# Recognition of a yeast YjgF-like protein by a nanobody

A histidine, followed in its loop by a proline and a leucine, marks the site on this YjgF-like protein from Saccharomycetales. The starting binder, a 118-residue nanobody, meets this loop with its framework and all three complementarity-determining regions (CDRs), while CDR3 also runs along a nearby glycine-rich segment. All structures and outcomes described here are computed for the modelled interface, and none is measured.

Target sequence: MSNTIEKLSWGSIGKSEHPLLAPAYSFENLVYTSGSIGANEDGTFPPTAAAQAENAIKGLQKVLQAAGSDLDMVLKVLLFVNKSEDAAAVNAVYKKYFPSMPGRSCILVGFPNPEILVELECVAVKKSKAKL

Starting nanobody: QVQLVESGGGLVQAGGSLRLSCVVSGSISSFSILGWYRQAPGKQRELVAAIIGETDTVYVDSVKGRFTISKDNAKKTVYLQMNSLKPEDTADYFCNLQDYSINGPEVWGQGTQVTVSS

In silico complex, binder last:
């Protein structure tokens, strides 16, 4: 097995290179993502945690797909939520996108930007070559 | 609403200097990274320099030792001091604000043209 790590480029998801971090790294068939937050395309944040969760998960999916994976191949999720009263609404959105029920921690956190209500990151497996 | 206005571009002889300015209007509390990017005709936009947090700086290799990024928090202004300019530095230069995350907020200025003649 190779010890080579692979950096996913920002160009692969249609963005300019970031000066601090990559969208994801891969090692063998595993994909490790950066955290995804729920900004709109114009850089504003939706006012609800549910809407932010949906945006954040769709952003995460784009990174996974560029890395040869997808949401159905996720092994582990770290889910960060700012307010405990938002957890139920975030979970309702989460369930729609993670029916495979990967391993998960859900943690209450503070964010440096007070508009952020939710963030998540994951470890996933690349899709194998078609066997049939 | 955050807006970025660049200034200071223009025509300069090789070996000369320019100072670009980027004035930020609105709240910048959503952003932790202030940057300068450039795009030459027919090329992809590339990072030139960035400030991460208050003092951590990043430069692309082709500008190290020639360009200096700085900021003035009181004026909400980001600067790019460009010394020893070369014809290959000719590009549109863009100011950028962004965050540490996938799908985080990101704002671009409209750009300022720098032309370096031989």

Residues are numbered sequentially along each chain, without an antibody numbering scheme. Every substitution is in the nanobody, and each design is built on and compared with the baseline, the best design up to that point.

## 1. Gln98Trp

Gln98Trp, in CDR3, is predicted to be deleterious. The glutamine rests against target His18, whereas the indole also spreads over target Trp10, Lys15, Ser16 and Glu17. Binder Tyr100 leaves target Leu20 for Pro112 and Glu119, which suggests that the large ring gains its surface by disturbing the rest of CDR3.

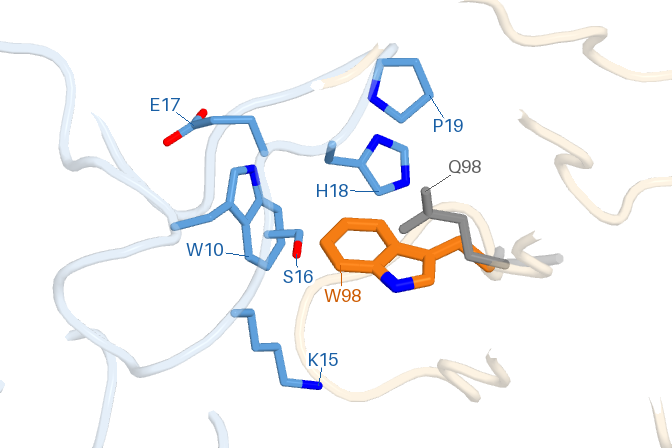
Gln98Trp beside target Trp10 and Lys15 through Pro19, with the old side chain in gray, the new one in orange and target residues in blue. In every panel, a dashed line is a polar contact in that particular model; a bond that most other predictions lack is treated as absent in the text.

## 2. Ile33Ser

The prediction for Ile33Ser in CDR1 is also deleterious. Isoleucine covers target Pro19 and Leu20, but serine reaches only the proline. Binder Val58 gains contact with that proline, while binder Tyr37 loses target Ser16. A short, polar side chain is probably a poor cover for this nonpolar pair.

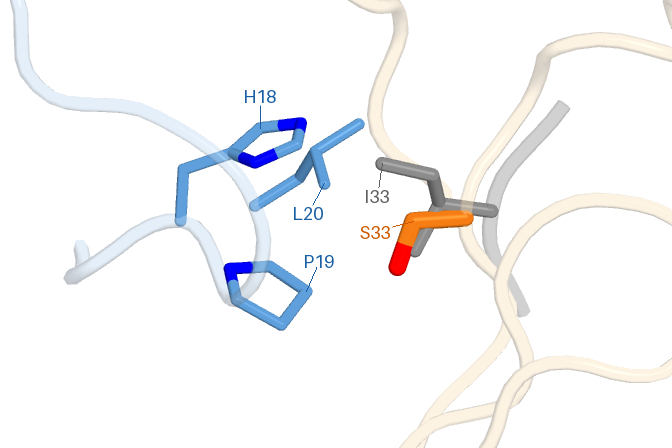
Ile33Ser near target His18, Pro19 and Leu20.

## 3. Ser30Arg/Tyr100Glu

Together, Ser30Arg and Tyr100Glu are predicted to be neutral. In CDR1, the arginine forms a salt bridge with target Glu115, where serine had no stable partner. In CDR3, glutamate keeps the tyrosine's contact with target Leu20. The effects may be small or may cancel, and the baseline stands.

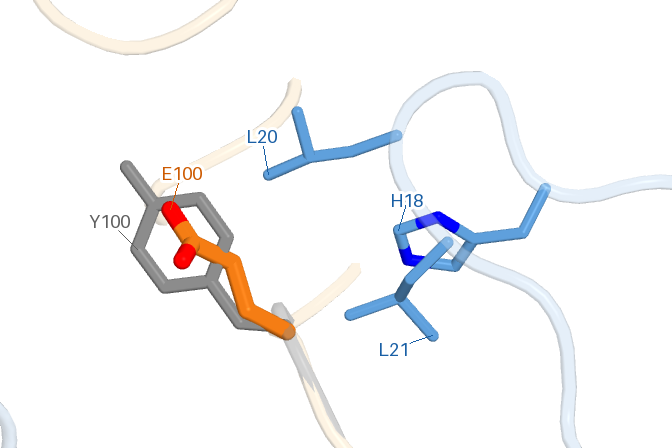
Tyr100Glu beside target His18, Leu20 and Leu21.

## 4. Asp56Leu

Asp56Leu makes no appreciable difference to the prediction and is not kept. Neither side chain at this CDR2 position engages the target consistently, so the added hydrophobic surface apparently has nothing to bury itself against.

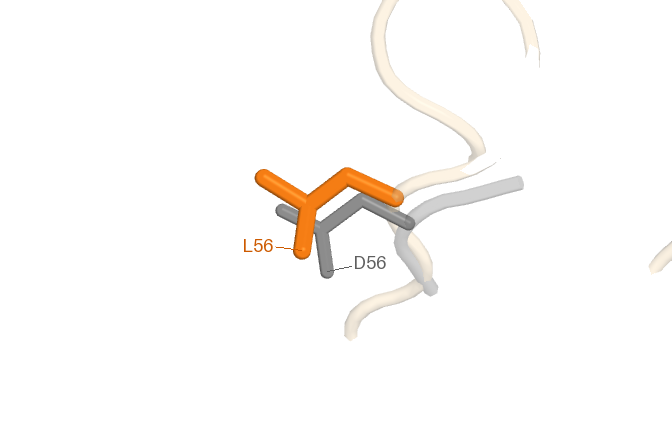
Asp56Leu, with no target residue near enough to be shown.

## 5. Ile102Leu/Asn103Gly

A neutral result is predicted for the CDR3 pair Ile102Leu/Asn103Gly. Leucine retains target Ser36 and Val63 and adds Trp10, but gives up packing against Pro23, Ser34 and Gly35. Glycine lacks the asparagine's side-chain hydrogen bonds to the backbone of target Ile37 and Ala39, and its contact with Gly59. Elsewhere, binder Glu106 forms a salt bridge with target Lys15, and binder Tyr100 loses target Leu20.

The main-chain hydrogen bonds to target Gly35, Ile37 and Ala39 all survive, which may be why the pair is tolerated. The baseline is unchanged.

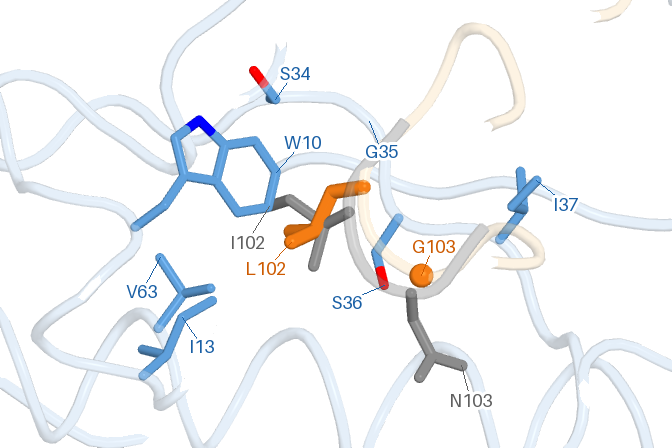
Ile102Leu/Asn103Gly among target Trp10, Ser34 through Ile37, and Val63.

## 6. Ile33Met/Tyr100Phe

Ile33Met/Tyr100Phe is predicted to be deleterious. Methionine keeps target Pro19 but trades Leu20 for His18, while phenylalanine extends from target Leu20 to His18 and Leu21. Despite some gains elsewhere, binder Asp99 loses its backbone hydrogen bond to target His18, and binder Tyr37 and Ala50 lose their packing against the same loop. The loop seems less well seated, though neither substitution can be singled out.

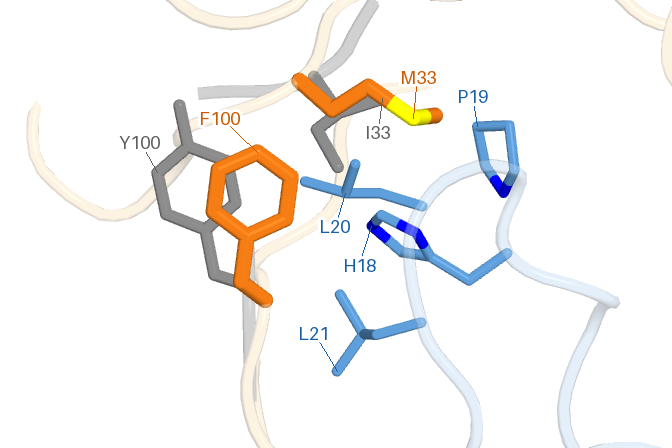
Ile33Met/Tyr100Phe around target His18 through Leu21.

## 7. Asp99Glu/Gly104Ile

The CDR3 pair Asp99Glu/Gly104Ile is predicted to be strongly deleterious. Glutamate keeps the backbone bond to target His18, touches Ile37 and hydrogen-bonds to Asn113. Where glycine only grazed target Ile37 and Ala39, isoleucine turns toward Trp10, Lys15 and His18.

Meanwhile, binder Asn103 loses its hydrogen bonds to target Ala39, and binder Pro105 leaves target Phe45. A branched residue in place of flexible glycine may reshape the loop, but the glutamate's share is unresolved.

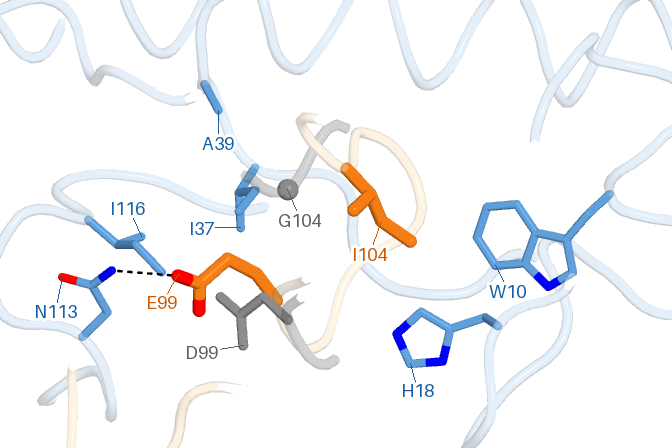
Asp99Glu/Gly104Ile with target Trp10, His18, Ile37, Ala39, Asn113 and Ile116.

## 8. Ala50Tyr/Tyr100Val

For Ala50Tyr/Tyr100Val, the predicted effect is severely deleterious. The new CDR2 tyrosine touches target Pro19, as alanine did, and hydrogen-bonds to its backbone. Valine makes only marginal contact with target Leu20 and its neighbours. The binder's framework loses packing, with Leu47 parting from target Pro19, and Tyr37 and Trp108 from target Ser16. The ring plausibly props the surfaces apart, although the valine may contribute.

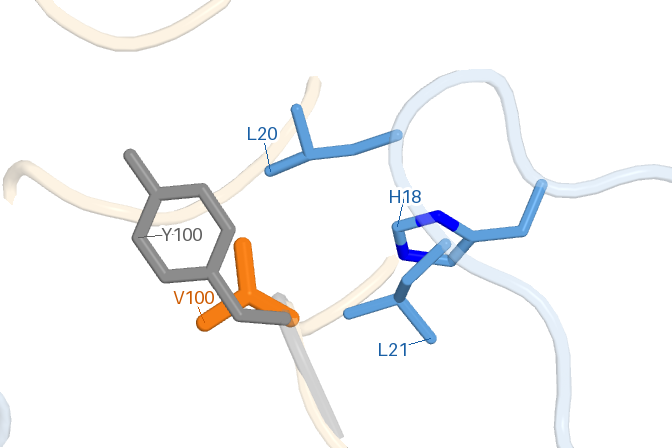
Tyr100Val near target His18, Leu20 and Leu21.

## 9. Asp99Tyr/Tyr100Ser

Asp99Tyr/Tyr100Ser is predicted to be beneficial and becomes the baseline. Tyr99 preserves the backbone bond to target His18 and adds packing against Ile37 and Ile116, nonpolar partners better suited to a ring than to a carboxylate. Ser100 only skims the target loop, so the old ring's contact with Leu20 appears dispensable here. Binder Ile102 also gains target Gly59. Moving the aromatic ring along CDR3 is a likely explanation, but the credit belongs to the pair.

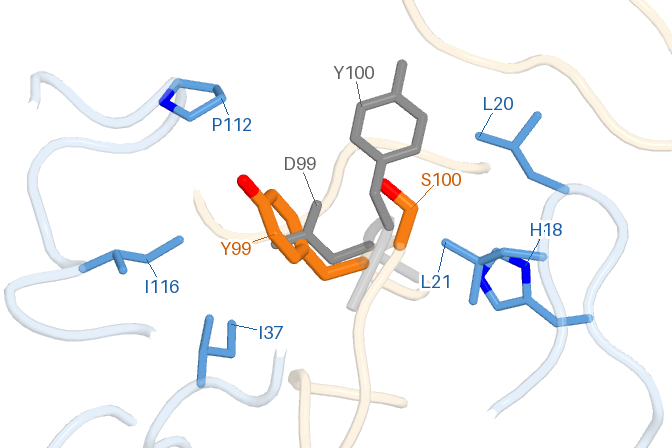
Asp99Tyr/Tyr100Ser among target His18, Leu20, Leu21, Ile37, Pro112 and Ile116.

## 10. Ser101Lys

Ser101Lys, in CDR3, has a deleterious predicted effect. Serine lies against target Ile37, and lysine adds contact with Gly35 and a salt bridge to Glu119. However, binder Tyr99 and Asn103 lose their backbone bonds to target His18 and Ala39, respectively. Burying a long, charged side chain may cost more than the ion pair returns.

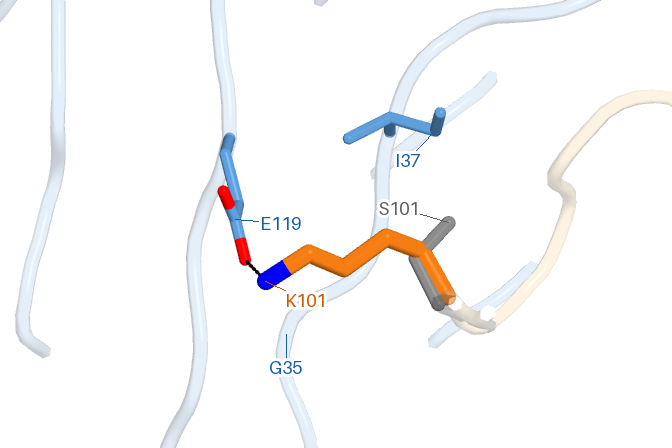
Ser101Lys with target Gly35, Ile37 and Glu119.

## 11. Ser29Gln

The CDR1 substitution Ser29Gln is predicted to be beneficial and is carried forward. In the baseline, the serine's backbone hydrogen-bonds to target Asn113, whereas glutamine has no lasting contact. Binder Phe31 now settles against target Pro112 and Asn113, and binder Ile33 against target Leu20, while binder Ser30 and Pro105 lose contacts with target Glu115 and Ala39. The benefit is probably indirect, arising from a repositioned CDR1.

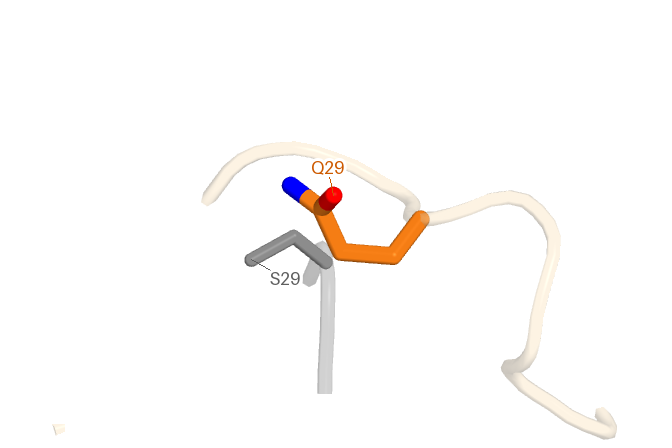
Ser29Gln, with the old binder superimposed on the new pose and no target residue close enough to draw.

## 12. Ser32Asn

A beneficial effect is predicted for Ser32Asn, which joins the baseline. Neither residue at this CDR1 position holds a contact with the target. Binder Pro105 regains target Ala39, but that change in another loop does not clearly explain the result.

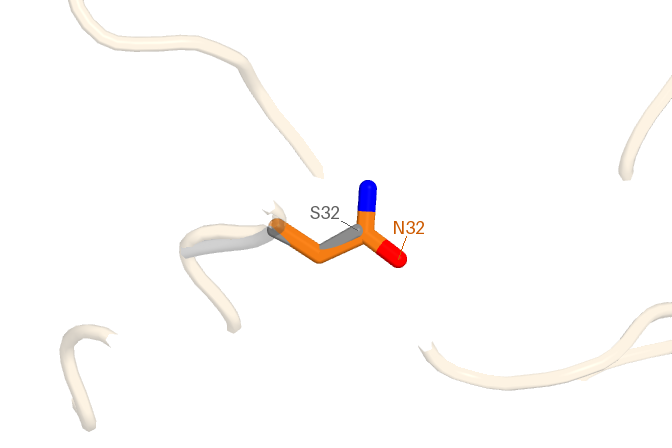
Ser32Asn, with no target residue within drawing range.

## 13. Ser101Arg

Ser101Arg is predicted to be deleterious. Like lysine, arginine extends the serine's contact with target Ile37 to Gly35 and forms a salt bridge with Glu119. Binder Tyr99 gains target Asn113, while binder Pro105 loses target Ala39. The two cations disturb different contacts, but both results suggest that a small, uncharged residue fits this position better.

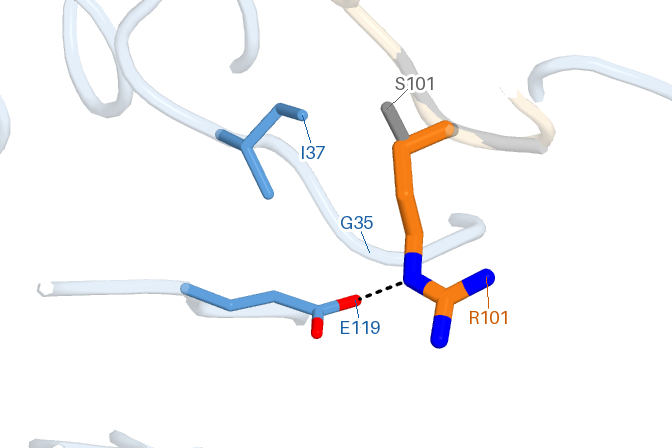
Ser101Arg with target Gly35, Ile37 and Glu119.

## 14. Asn103Val

With Asn103Val, the prediction is strongly deleterious. Valine touches target Ile37 and Gly59 but cannot replace the amide's hydrogen bonds to the backbone of Ile37 and Ala39. The main-chain bonds from this position to target Ala39 and from binder Ile102 to target Ile37 also vanish, and new bonds from binder Ser101 evidently do not compensate. Glycine preserved that main-chain pairing in design 5, so its loss probably matters more than the missing amide.

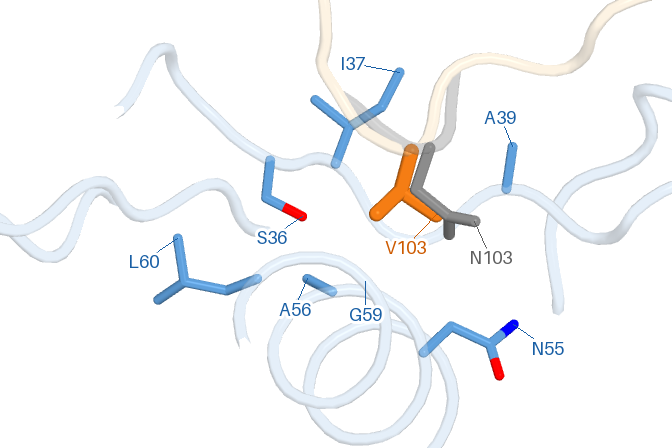
Asn103Val among target Ser36, Ile37, Ala39, Asn55, Ala56, Gly59 and Leu60.

## 15. Gly104Thr

Gly104Thr is predicted to be deleterious. Threonine merely brushes target Lys15, in place of glycine's faint contact with Ile37 and Ala39. Binder Phe31 and Tyr99 gain contacts, but binder Ile102 loses target Gly59 and binder Asn103 loses its main-chain bond to target Ala39. That bond also broke in the design with isoleucine here, suggesting that β-branched residues hinder the conformation glycine allows.

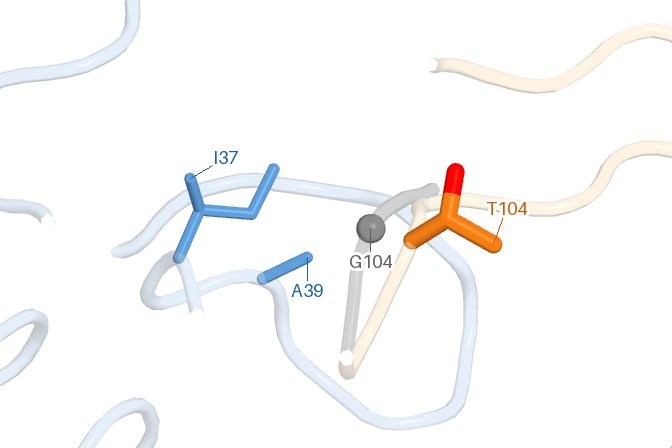
Gly104Thr near target Ile37 and Ala39.

## 16. Ala50Arg

A large deleterious effect is predicted for Ala50Arg. Arginine touches target Pro19 just as alanine does, and finds no charged partner. Binder Ile33 and Ile52 gain contacts with that loop, but framework Tyr37 loses both target Ser16 and its hydrogen bond to the Glu17 backbone, and binder Phe31 loses target Asn113. Together with the earlier tyrosine, this implies little spare room beside the proline.

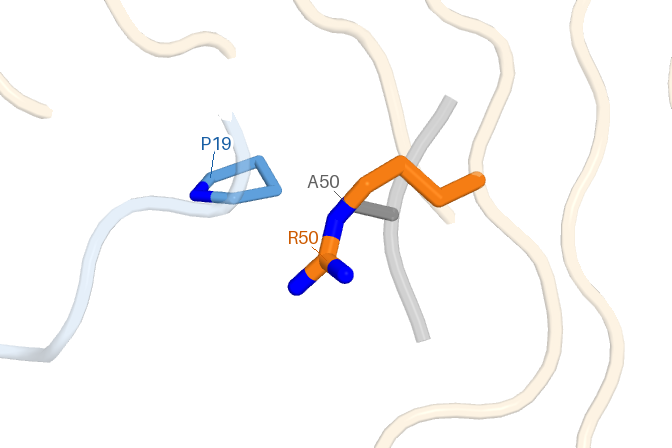
Ala50Arg against target Pro19.

## 17. Phe31Leu/Asn103Ser

Phe31Leu/Asn103Ser is predicted to be markedly deleterious. Leucine keeps target Pro112 but not Asn113. Serine hydrogen-bonds to target Ser36 and the Ile37 backbone and touches Gly59, yet loses Ala39. As with valine at position 103, the main-chain bond between binder Ile102 and target Ile37 breaks, and binder Tyr99 leaves target Ile116. The resemblance points to disrupted CDR3 pairing, although the leucine's role is not isolated.

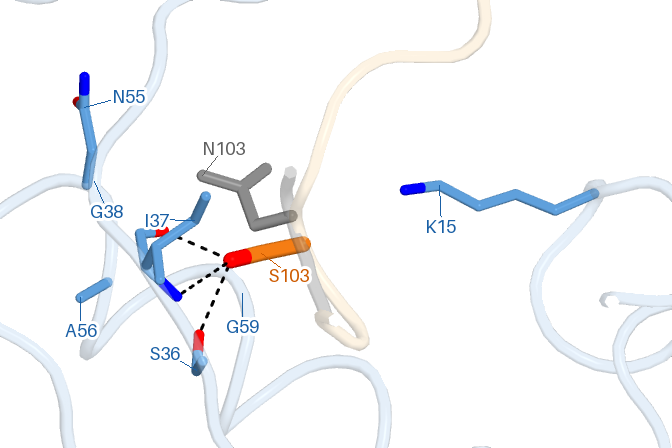
Asn103Ser with target Ser36, Ile37, Gly38, Asn55, Ala56 and Gly59.

## The final design

The best design overall is design 12, which carries Ser29Gln/Ser32Asn/Asp99Tyr/Tyr100Ser. It is predicted to be far better than the starting nanobody, and its interface is modelled with confidence.

Final nanobody: QVQLVESGGGLVQAGGSLRLSCVVSGSIQSFNILGWYRQAPGKQRELVAAIIGETDTVYVDSVKGRFTISKDNAKKTVYLQMNSLKPEDTADYFCNLQYSSINGPEVWGQGTQVTVSS

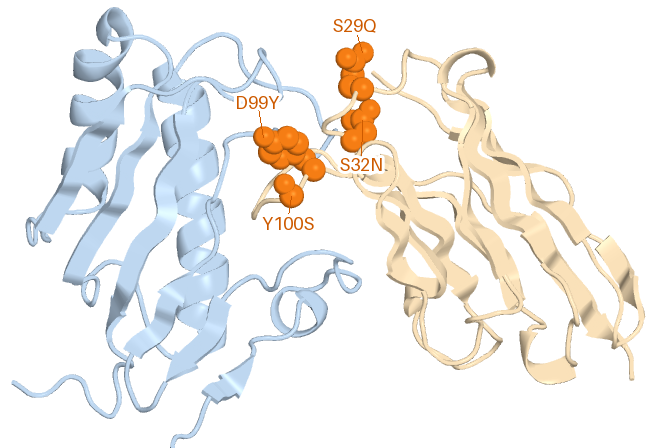
The final complex, with the target in pale blue, the binder in pale orange and the side chains that differ from the start as orange spheres.

## What the target asks of a binder

The predictions favor a CDR3 that pairs its backbone with target Gly35, Ile37 and Ala39. In the binder, this goes with an aliphatic residue at 102, asparagine at 103 and glycine at 104, with Pro105 lying against target Phe45. Glycine at 103 is tolerated alongside Leu102. A small serine is preferred at 101, and tyrosine at 99, paired with serine at 100, covers target Ile37 and Ile116.

Around target His18, Pro19 and Leu20, the models favor a close fit from binder Ile33, a small Ala50 and a modest Gln98, supported by Ile52 and by framework Tyr37, Leu47 and Trp108. Binder Phe31 covers target Pro112 and Asn113, while Gln29 and Asn32 appear to help without steady contacts of their own.

The predictions disfavor bulk at binder positions 50 and 98, serine at 33, long cations at 101 and β-branched residues at 103 and 104. An added salt bridge or a wider contact surface is not expected to help if it unsettles the backbone pairing or the fit around the histidine loop.